Researcher: The target is the MAM domain of human MAM and LDL-receptor class A domain-containing protein 1: GRCDFEFDLCSWKQEKDEDFDWNLKASSIPAAGTEPAADHTLGNSSGHYIFIKSLFPQQPMRAARISSPVISKRSKNCKIIFHYHMYGNGIGALTLMQVSVTNQTKVLLNLTVEQGNFWRREELSLFGDEDFQLKFEGRVGKGQRGDIALDDIVLTENCLS

The starting minibinder is: GLSFRELLRLAERAARDLIAELADPNDPTPPDVLLSPREDGETITFKVMVVKGNRVARVRLTN

Co-folded model of the target and the binder:
């Protein structure tokens, strides 16, 4: 299914082990600083996305993780498609991880520098010997301004639960 | 209890109230607004934080 964050987190769950979370951008709240001027879904300021942000009073190098539902190893031609916006001098990293139910981790994508002030798309095929979850990890860097945003996250119909 | 969508609407209203509290007529730039949802079983919590310069306001909402 597709998650555009317009109404909920679409069964993606924030991990509880750190006091630093992915934030939901609400349509009634103006963009600030290096935040995307428009979401990917609607292409205007009234849309929603999730993001992390480098700003006072948050500590640098903190990370937030959000996890998918469990995806069955029986899935064939399972893909994740997602859109990201990474802009500003406070970017640490955006990491997509595949974590098996026995906690074996595979890094699918690790972007460590800003990617410009526009939305980008990534598509990745998913494979596994075991049932697994996907995790997006966003890490702030040392700079004062930097946002990592995610929108329009799609697990294709062949990704079985 | 309130759904995620209903609690989000309340969090948005709370954020607007905090924005007004931190408004600075000498600095009209938008503040930073963070709405952080967490789900634990049926419990949904939103942490709302608004930052204007070095001033911070927070509220927590739970269903």
């Amino acid at each position: 299914g597709r998650c555009d964050f317009e109404f909920d987190l679409c069964s993606w769950k924030q991990e509880k082990d750190e006091d630093f979370d992915w934030n939901l951008k609400a349509s009634s709240i103006p963009a600030a600083g290096t935040e995307p001027a428009a979401d990917h879904t609607l292409g205007n300021s009234s849309g929603h996305y999730i993001f992390i942000k480098s700003l006072f009073p948050q500590q640098p190098m903190r990370a937030a993780r959000i996890s998918s539902p469990v995806i069955s190893k029986r899935s064939k031609n399972c893909k994740i498609i997602f859109h990201y916006h990474m802009y500003g001098n406070g970017i640490g990293a955006l990491t997509l991880m595949q974590v098996s139910v026995t906690n074996q981790t595979k890094v699918l994508l690790n972007l460590t520098v800003e990617q410009g002030n526009f939305w980008r798309r990534e598509e990745l095929s998913l494979f596994g010997d075991e049932d697994f979850q996907l995790k997006f990890e966003g890490r702030v860097g040392k700079g004062q301004r930097g946002d990592i945003a995610l929108d329009d996250i799609v697990l294709t119909e062949n990704c079985l639960s | 209890g309130l759904s995620f969508r209903e609690l989000l609407r309340l969090a948005e209203r709370a954020a607007r109230d905090l924005i007004a509290e931190l408004a600075d007529p000498n600095d009209p730039t938008p503040p930073d607004v963070l709405l952080s949802p967490r789900e634990d079983g049926e419990t949904i919590t939103f942490k709302v934080m608004v930052v204007k310069g070095n001033r911070v306001a927070r509220v927590r909402l739970t269903n």

Modeller: All structures and binding outcomes here are computed predictions, not measurements.

Researcher: Would the L35I swap improve on the starting design, our reference?

Modeller: No, it's predicted to be a lateral change, so L35 stays. Either residue, in the binder's first strand, makes a backbone-to-backbone hydrogen bond with target L24, which needs no particular side chain.

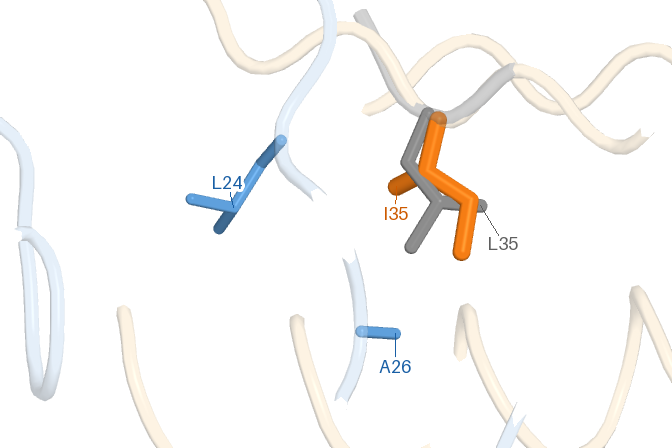
L35I beside target L24 and A26, with the old side chain gray, the new one orange and target residues blue. In every panel, a dashed line is a polar contact in that particular model; only those that persist from model to model count as bonds in the text.

Researcher: Does R5F/L8V/L34Y leave binding unchanged?

Modeller: No, predicted binding drops sharply. Binder helix positions 5 and 8 still touch target F7 and L24 respectively, but strand position 34 loses target F51. Tyrosine may fit poorly there, though no swap is isolated.

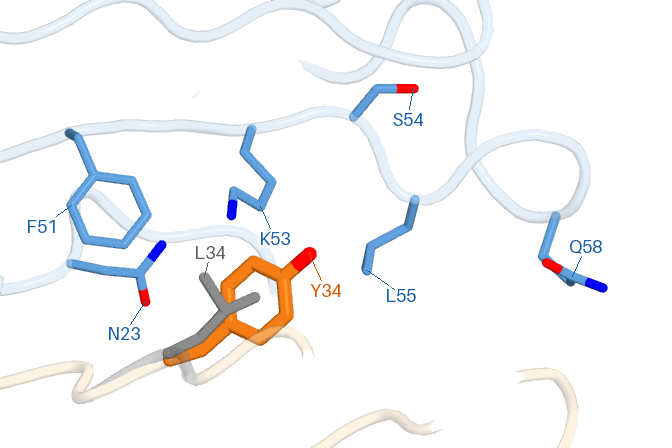
L34Y among target N23, F51, K53 and L55.

Researcher: Which direction does binding move with D32E?

Modeller: Nowhere; the prediction stays flat, and we keep D32. The longer acid in the first strand retains the salt bridge to target K53 and loses that to R145, which seems dispensable.

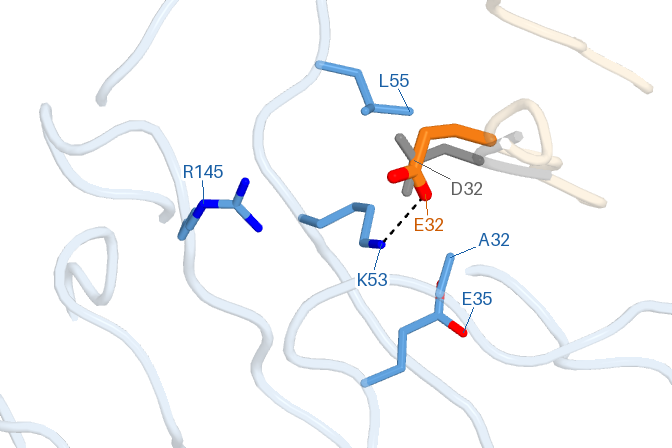
D32E near target E35, K53, L55 and R145.

Researcher: Would R16E improve on the reference?

Modeller: No, it's a sideways move in the prediction, so R16 stays. Both side chains hydrogen-bond from the helix to target S28, suggesting that charge matters little here.

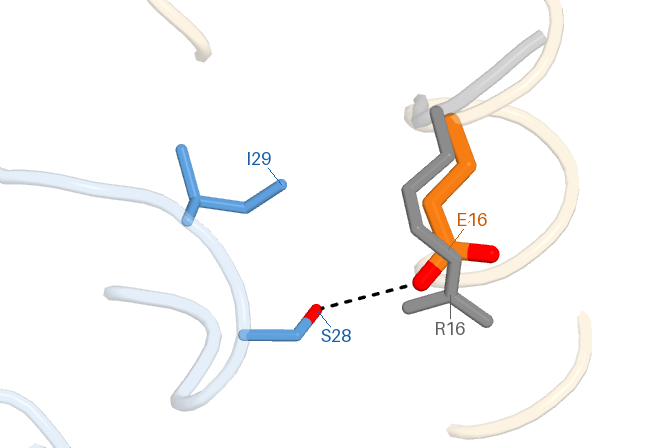
R16E beside target S28 and I29.

Researcher: Is binding unchanged by F4N/L34H/K47H?

Modeller: No, it's predicted to fall steeply. In the reference, binder F4 and L34 cover hydrophobic target residues including F7 and F51, while K47 pairs with target D19 and D21. The variant has no reliable placement, so losing that chemistry is only a plausible cause.

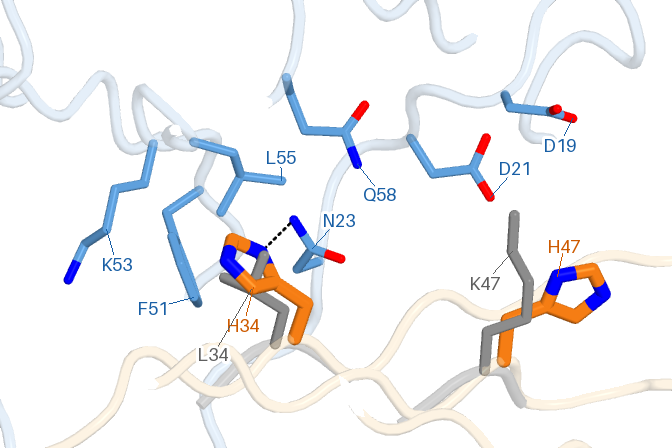
L34H and K47H with target D19, D21, F51 and L55.

Researcher: Which way does L8F move binding?

Modeller: Upward in the prediction, making this the new reference. Leucine touches only target L24, whereas phenylalanine also reaches A26 and H48. The broader ring probably fills the space between helix and target more fully.

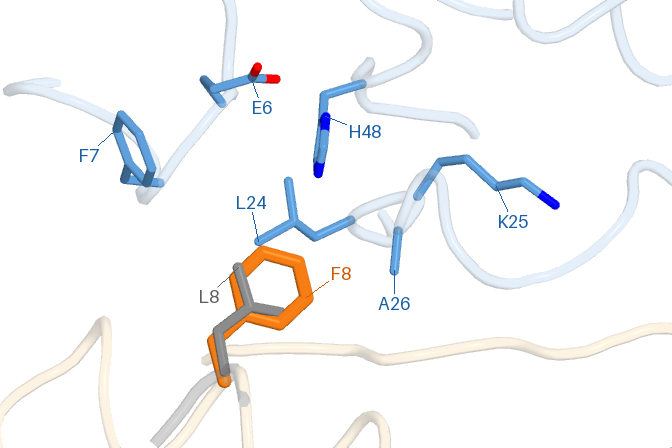
L8F near target F7, L24, A26 and H48.

Researcher: Would adopting F4R/L10E/D40E improve the design?

Modeller: Yes, a slight predicted improvement, and all three carry forward. Helix position 4 gives up target L24 but keeps F7 and forms a salt bridge with D8. Binder position 10 has no stable contact either way, and E40 only grazes target K16, which D40 paired with. The new charge pair may help, but the credit can't be divided.

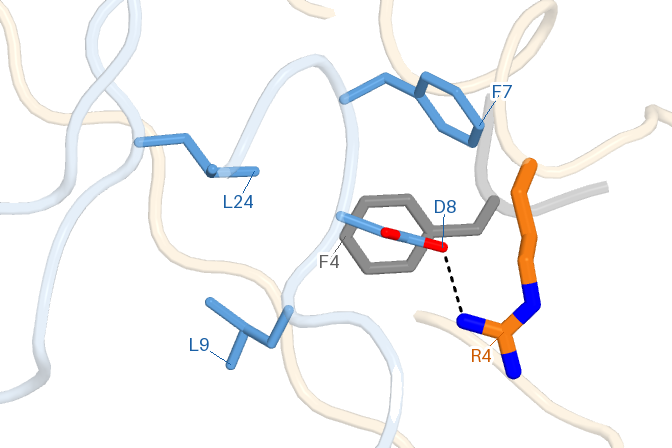
F4R with target F7, D8, L9 and L24.

Researcher: Does V33Y/L35H/S36I leave binding where it is?

Modeller: No, modelled binding falls a long way. In the reference, these strand residues rest against target I29 and D21 and hydrogen-bond to L24 and N23. Bulkier replacements may disrupt that pairing, but the variant's position is too uncertain to tell.

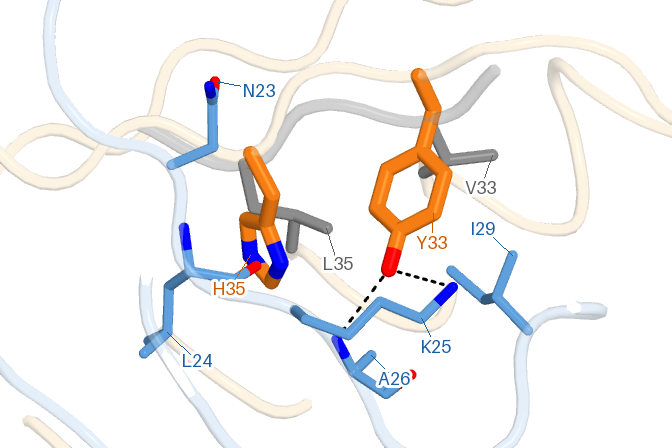
L35H and V33Y near target N23, L24 and I29.

Researcher: Where does N54K take binding?

Modeller: Nowhere; it's predicted to stay level, so N54 remains. This loop position goes from no lasting contact to brushing target F56 and P57, apparently too lightly to matter.

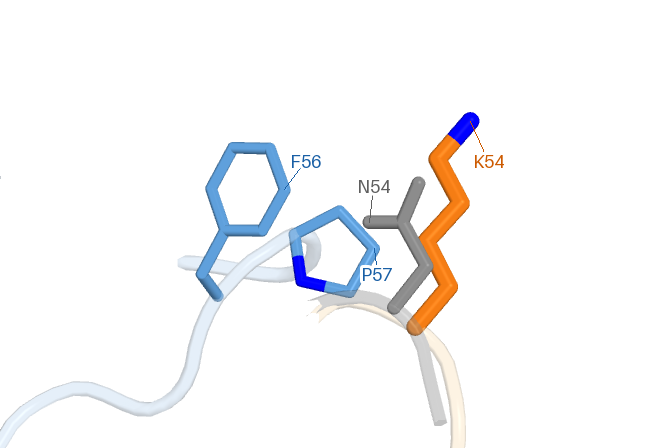
N54K beside target F56 and P57.

Researcher: Would A11S make a better binder?

Modeller: No, it's computed to be about equal, and A11 stays. Neither small side chain engages the target steadily from this helix position.

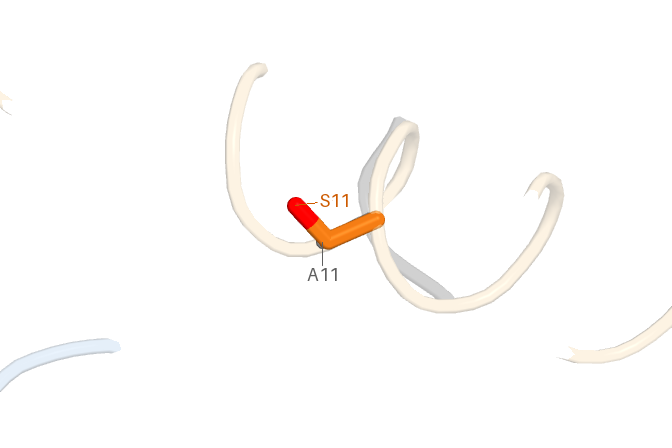
A11S, with no target residue close enough to draw.

Researcher: Does S36K leave binding unchanged?

Modeller: No, predicted binding rises slightly, and K36 joins the reference. Like serine, lysine touches target D21 and hydrogen-bonds to N23, but it also bonds to the D21 backbone. Its reach and positive charge plausibly suit this acidic loop.

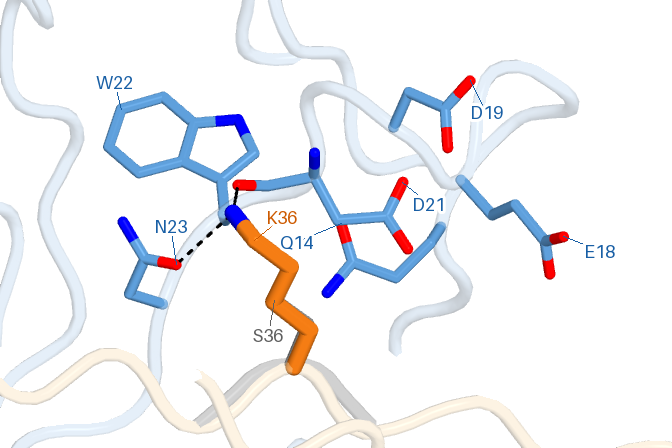
S36K among target E18, D19, D21 and N23.

Researcher: Which direction does binding move with E12S?

Modeller: Far downward, by prediction. From the helix, glutamate lies against target A26 and hydrogen-bonds to the S27 and S28 backbone and the S28 side chain. Serine scarcely reaches A26 and S28, so it is probably too short to hold this loop. Binder R16 and I19 also lose target I29.

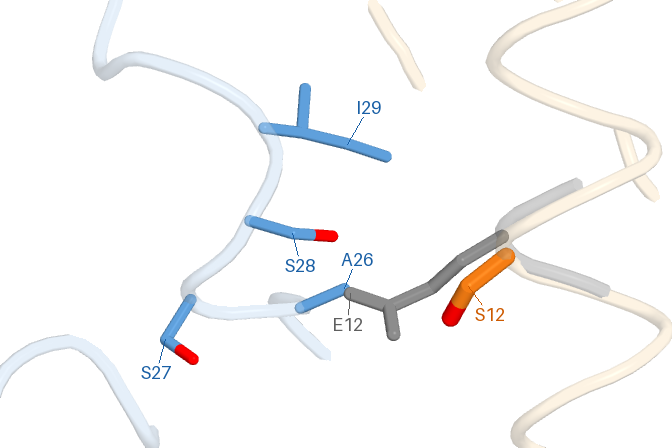
E12S facing target A26, S27, S28 and I29.

Researcher: Would trading the reference for K36H help?

Modeller: No, it's a large predicted setback. Histidine keeps the hydrogen bond to target N23 but loses the one to the D21 backbone. Serine lacks that bond too at little cost, so the ring itself may fit badly: nearby binder R38 loses target Q14, E15 and E18.

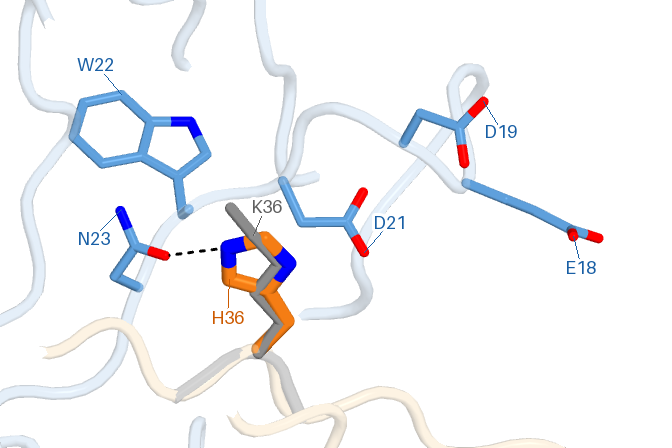
K36H near target D19, D21 and N23.

Researcher: Does binding hold steady with R4F/K36N/V56T?

Modeller: No, it's expected to weaken greatly. Binder F4 regains its hydrophobic contacts but forfeits the salt bridge to target D8. N36 hydrogen-bonds to target D21 and N23 without lysine's charge or backbone bond, and T56, in the third strand, just brushes target F56. Removing positive charge may hurt, though these contacts don't explain so large a fall.

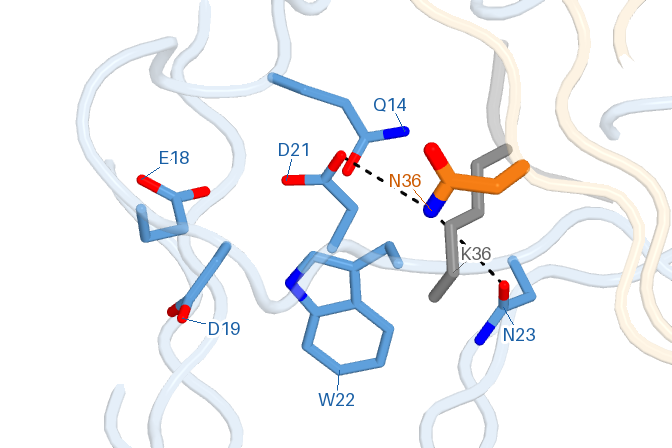
K36N with target D19, D21 and N23.

Researcher: Which way does binding go with R38D?

Modeller: Steeply downward in the prediction. From the first strand, arginine touches target Q14 and E18, bonds to the E15 backbone and pairs with D21. Aspartate replaces all that with a salt bridge to target K16. A short acid seems ill suited to this mostly acidic loop.

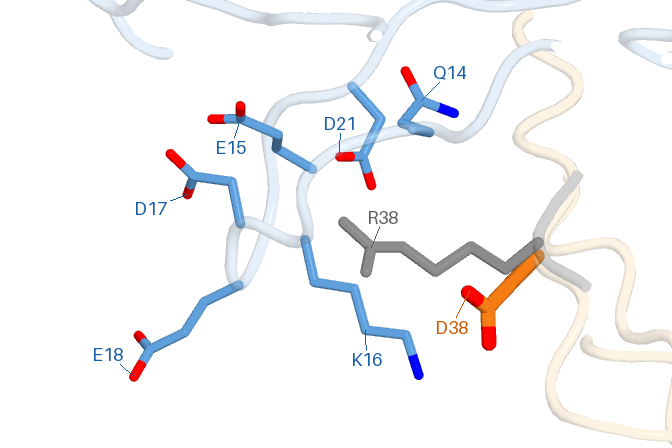
R38D among target Q14, E15, K16, E18 and D21.

Researcher: Would E12L/L34V/P37Y improve on the reference?

Modeller: No, it's a major predicted setback, with no dependable bound arrangement. Leucine cannot make the side-chain hydrogen bonds of binder E12, valine has less reach toward target F51 and L55, and tyrosine may crowd proline's place against target L9 and L24. Any of these could contribute.

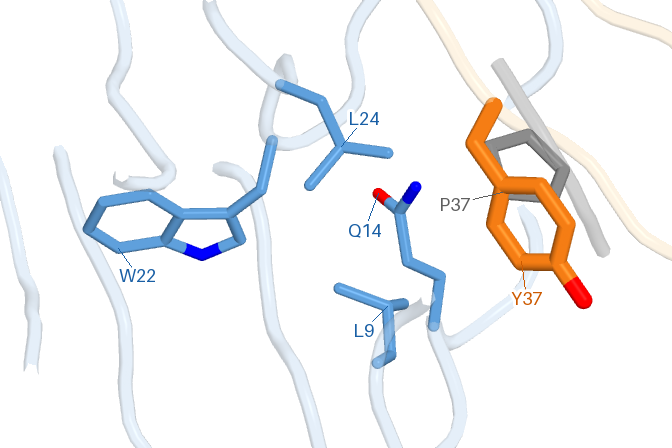
P37Y near target L9, Q14, W22 and L24.

Researcher: Which design is best overall?

Modeller: The one carrying F4R/L8F/L10E/S36K/D40E: GLSRRELFREAERAARDLIAELADPNDPTPPDVLLKPREEGETITFKVMVVKGNRVARVRLTN

It is predicted to bind far better than the start, with moderate confidence in the modelled interface.

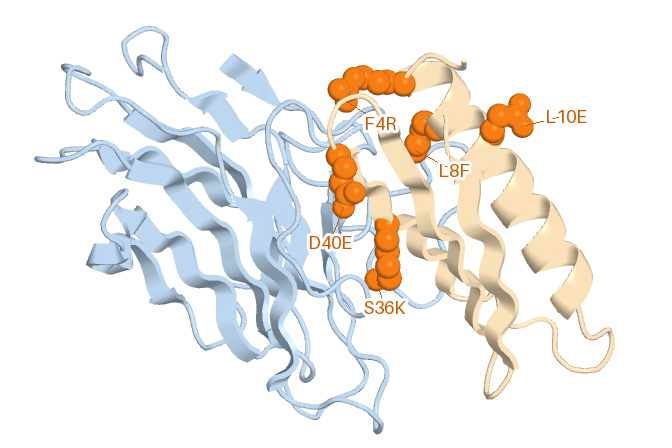
The final complex, with the target pale blue, the binder pale orange and side chains that differ from the start as orange spheres.

Researcher: What does this target want from a binder?

Modeller: The predictions favor a strand and a helix working together. On the strand, binder position 35 bonds to the backbone of target L24 and accepts leucine or isoleucine. Around it, nonpolar L34 covers target F51 and L55, and P37 meets target L9 and L24, although both are changed only in combinations. On the helix, the predictions favor an aromatic ring at position 8 against target L24, and glutamate at 12 to reach target S27 and S28.

They also favor long, positive side chains facing the target's acids: binder K36 and R38 toward the loop around target D21, and possibly binder R4 toward target D8. Binder positions 11, 16, 32 and 54 tolerate the swaps tried, without predicted gain. The changes to avoid, by prediction, are shortening E12 to serine, histidine at 36, aspartate at 38, and several bulky replacements at once along the pairing strand.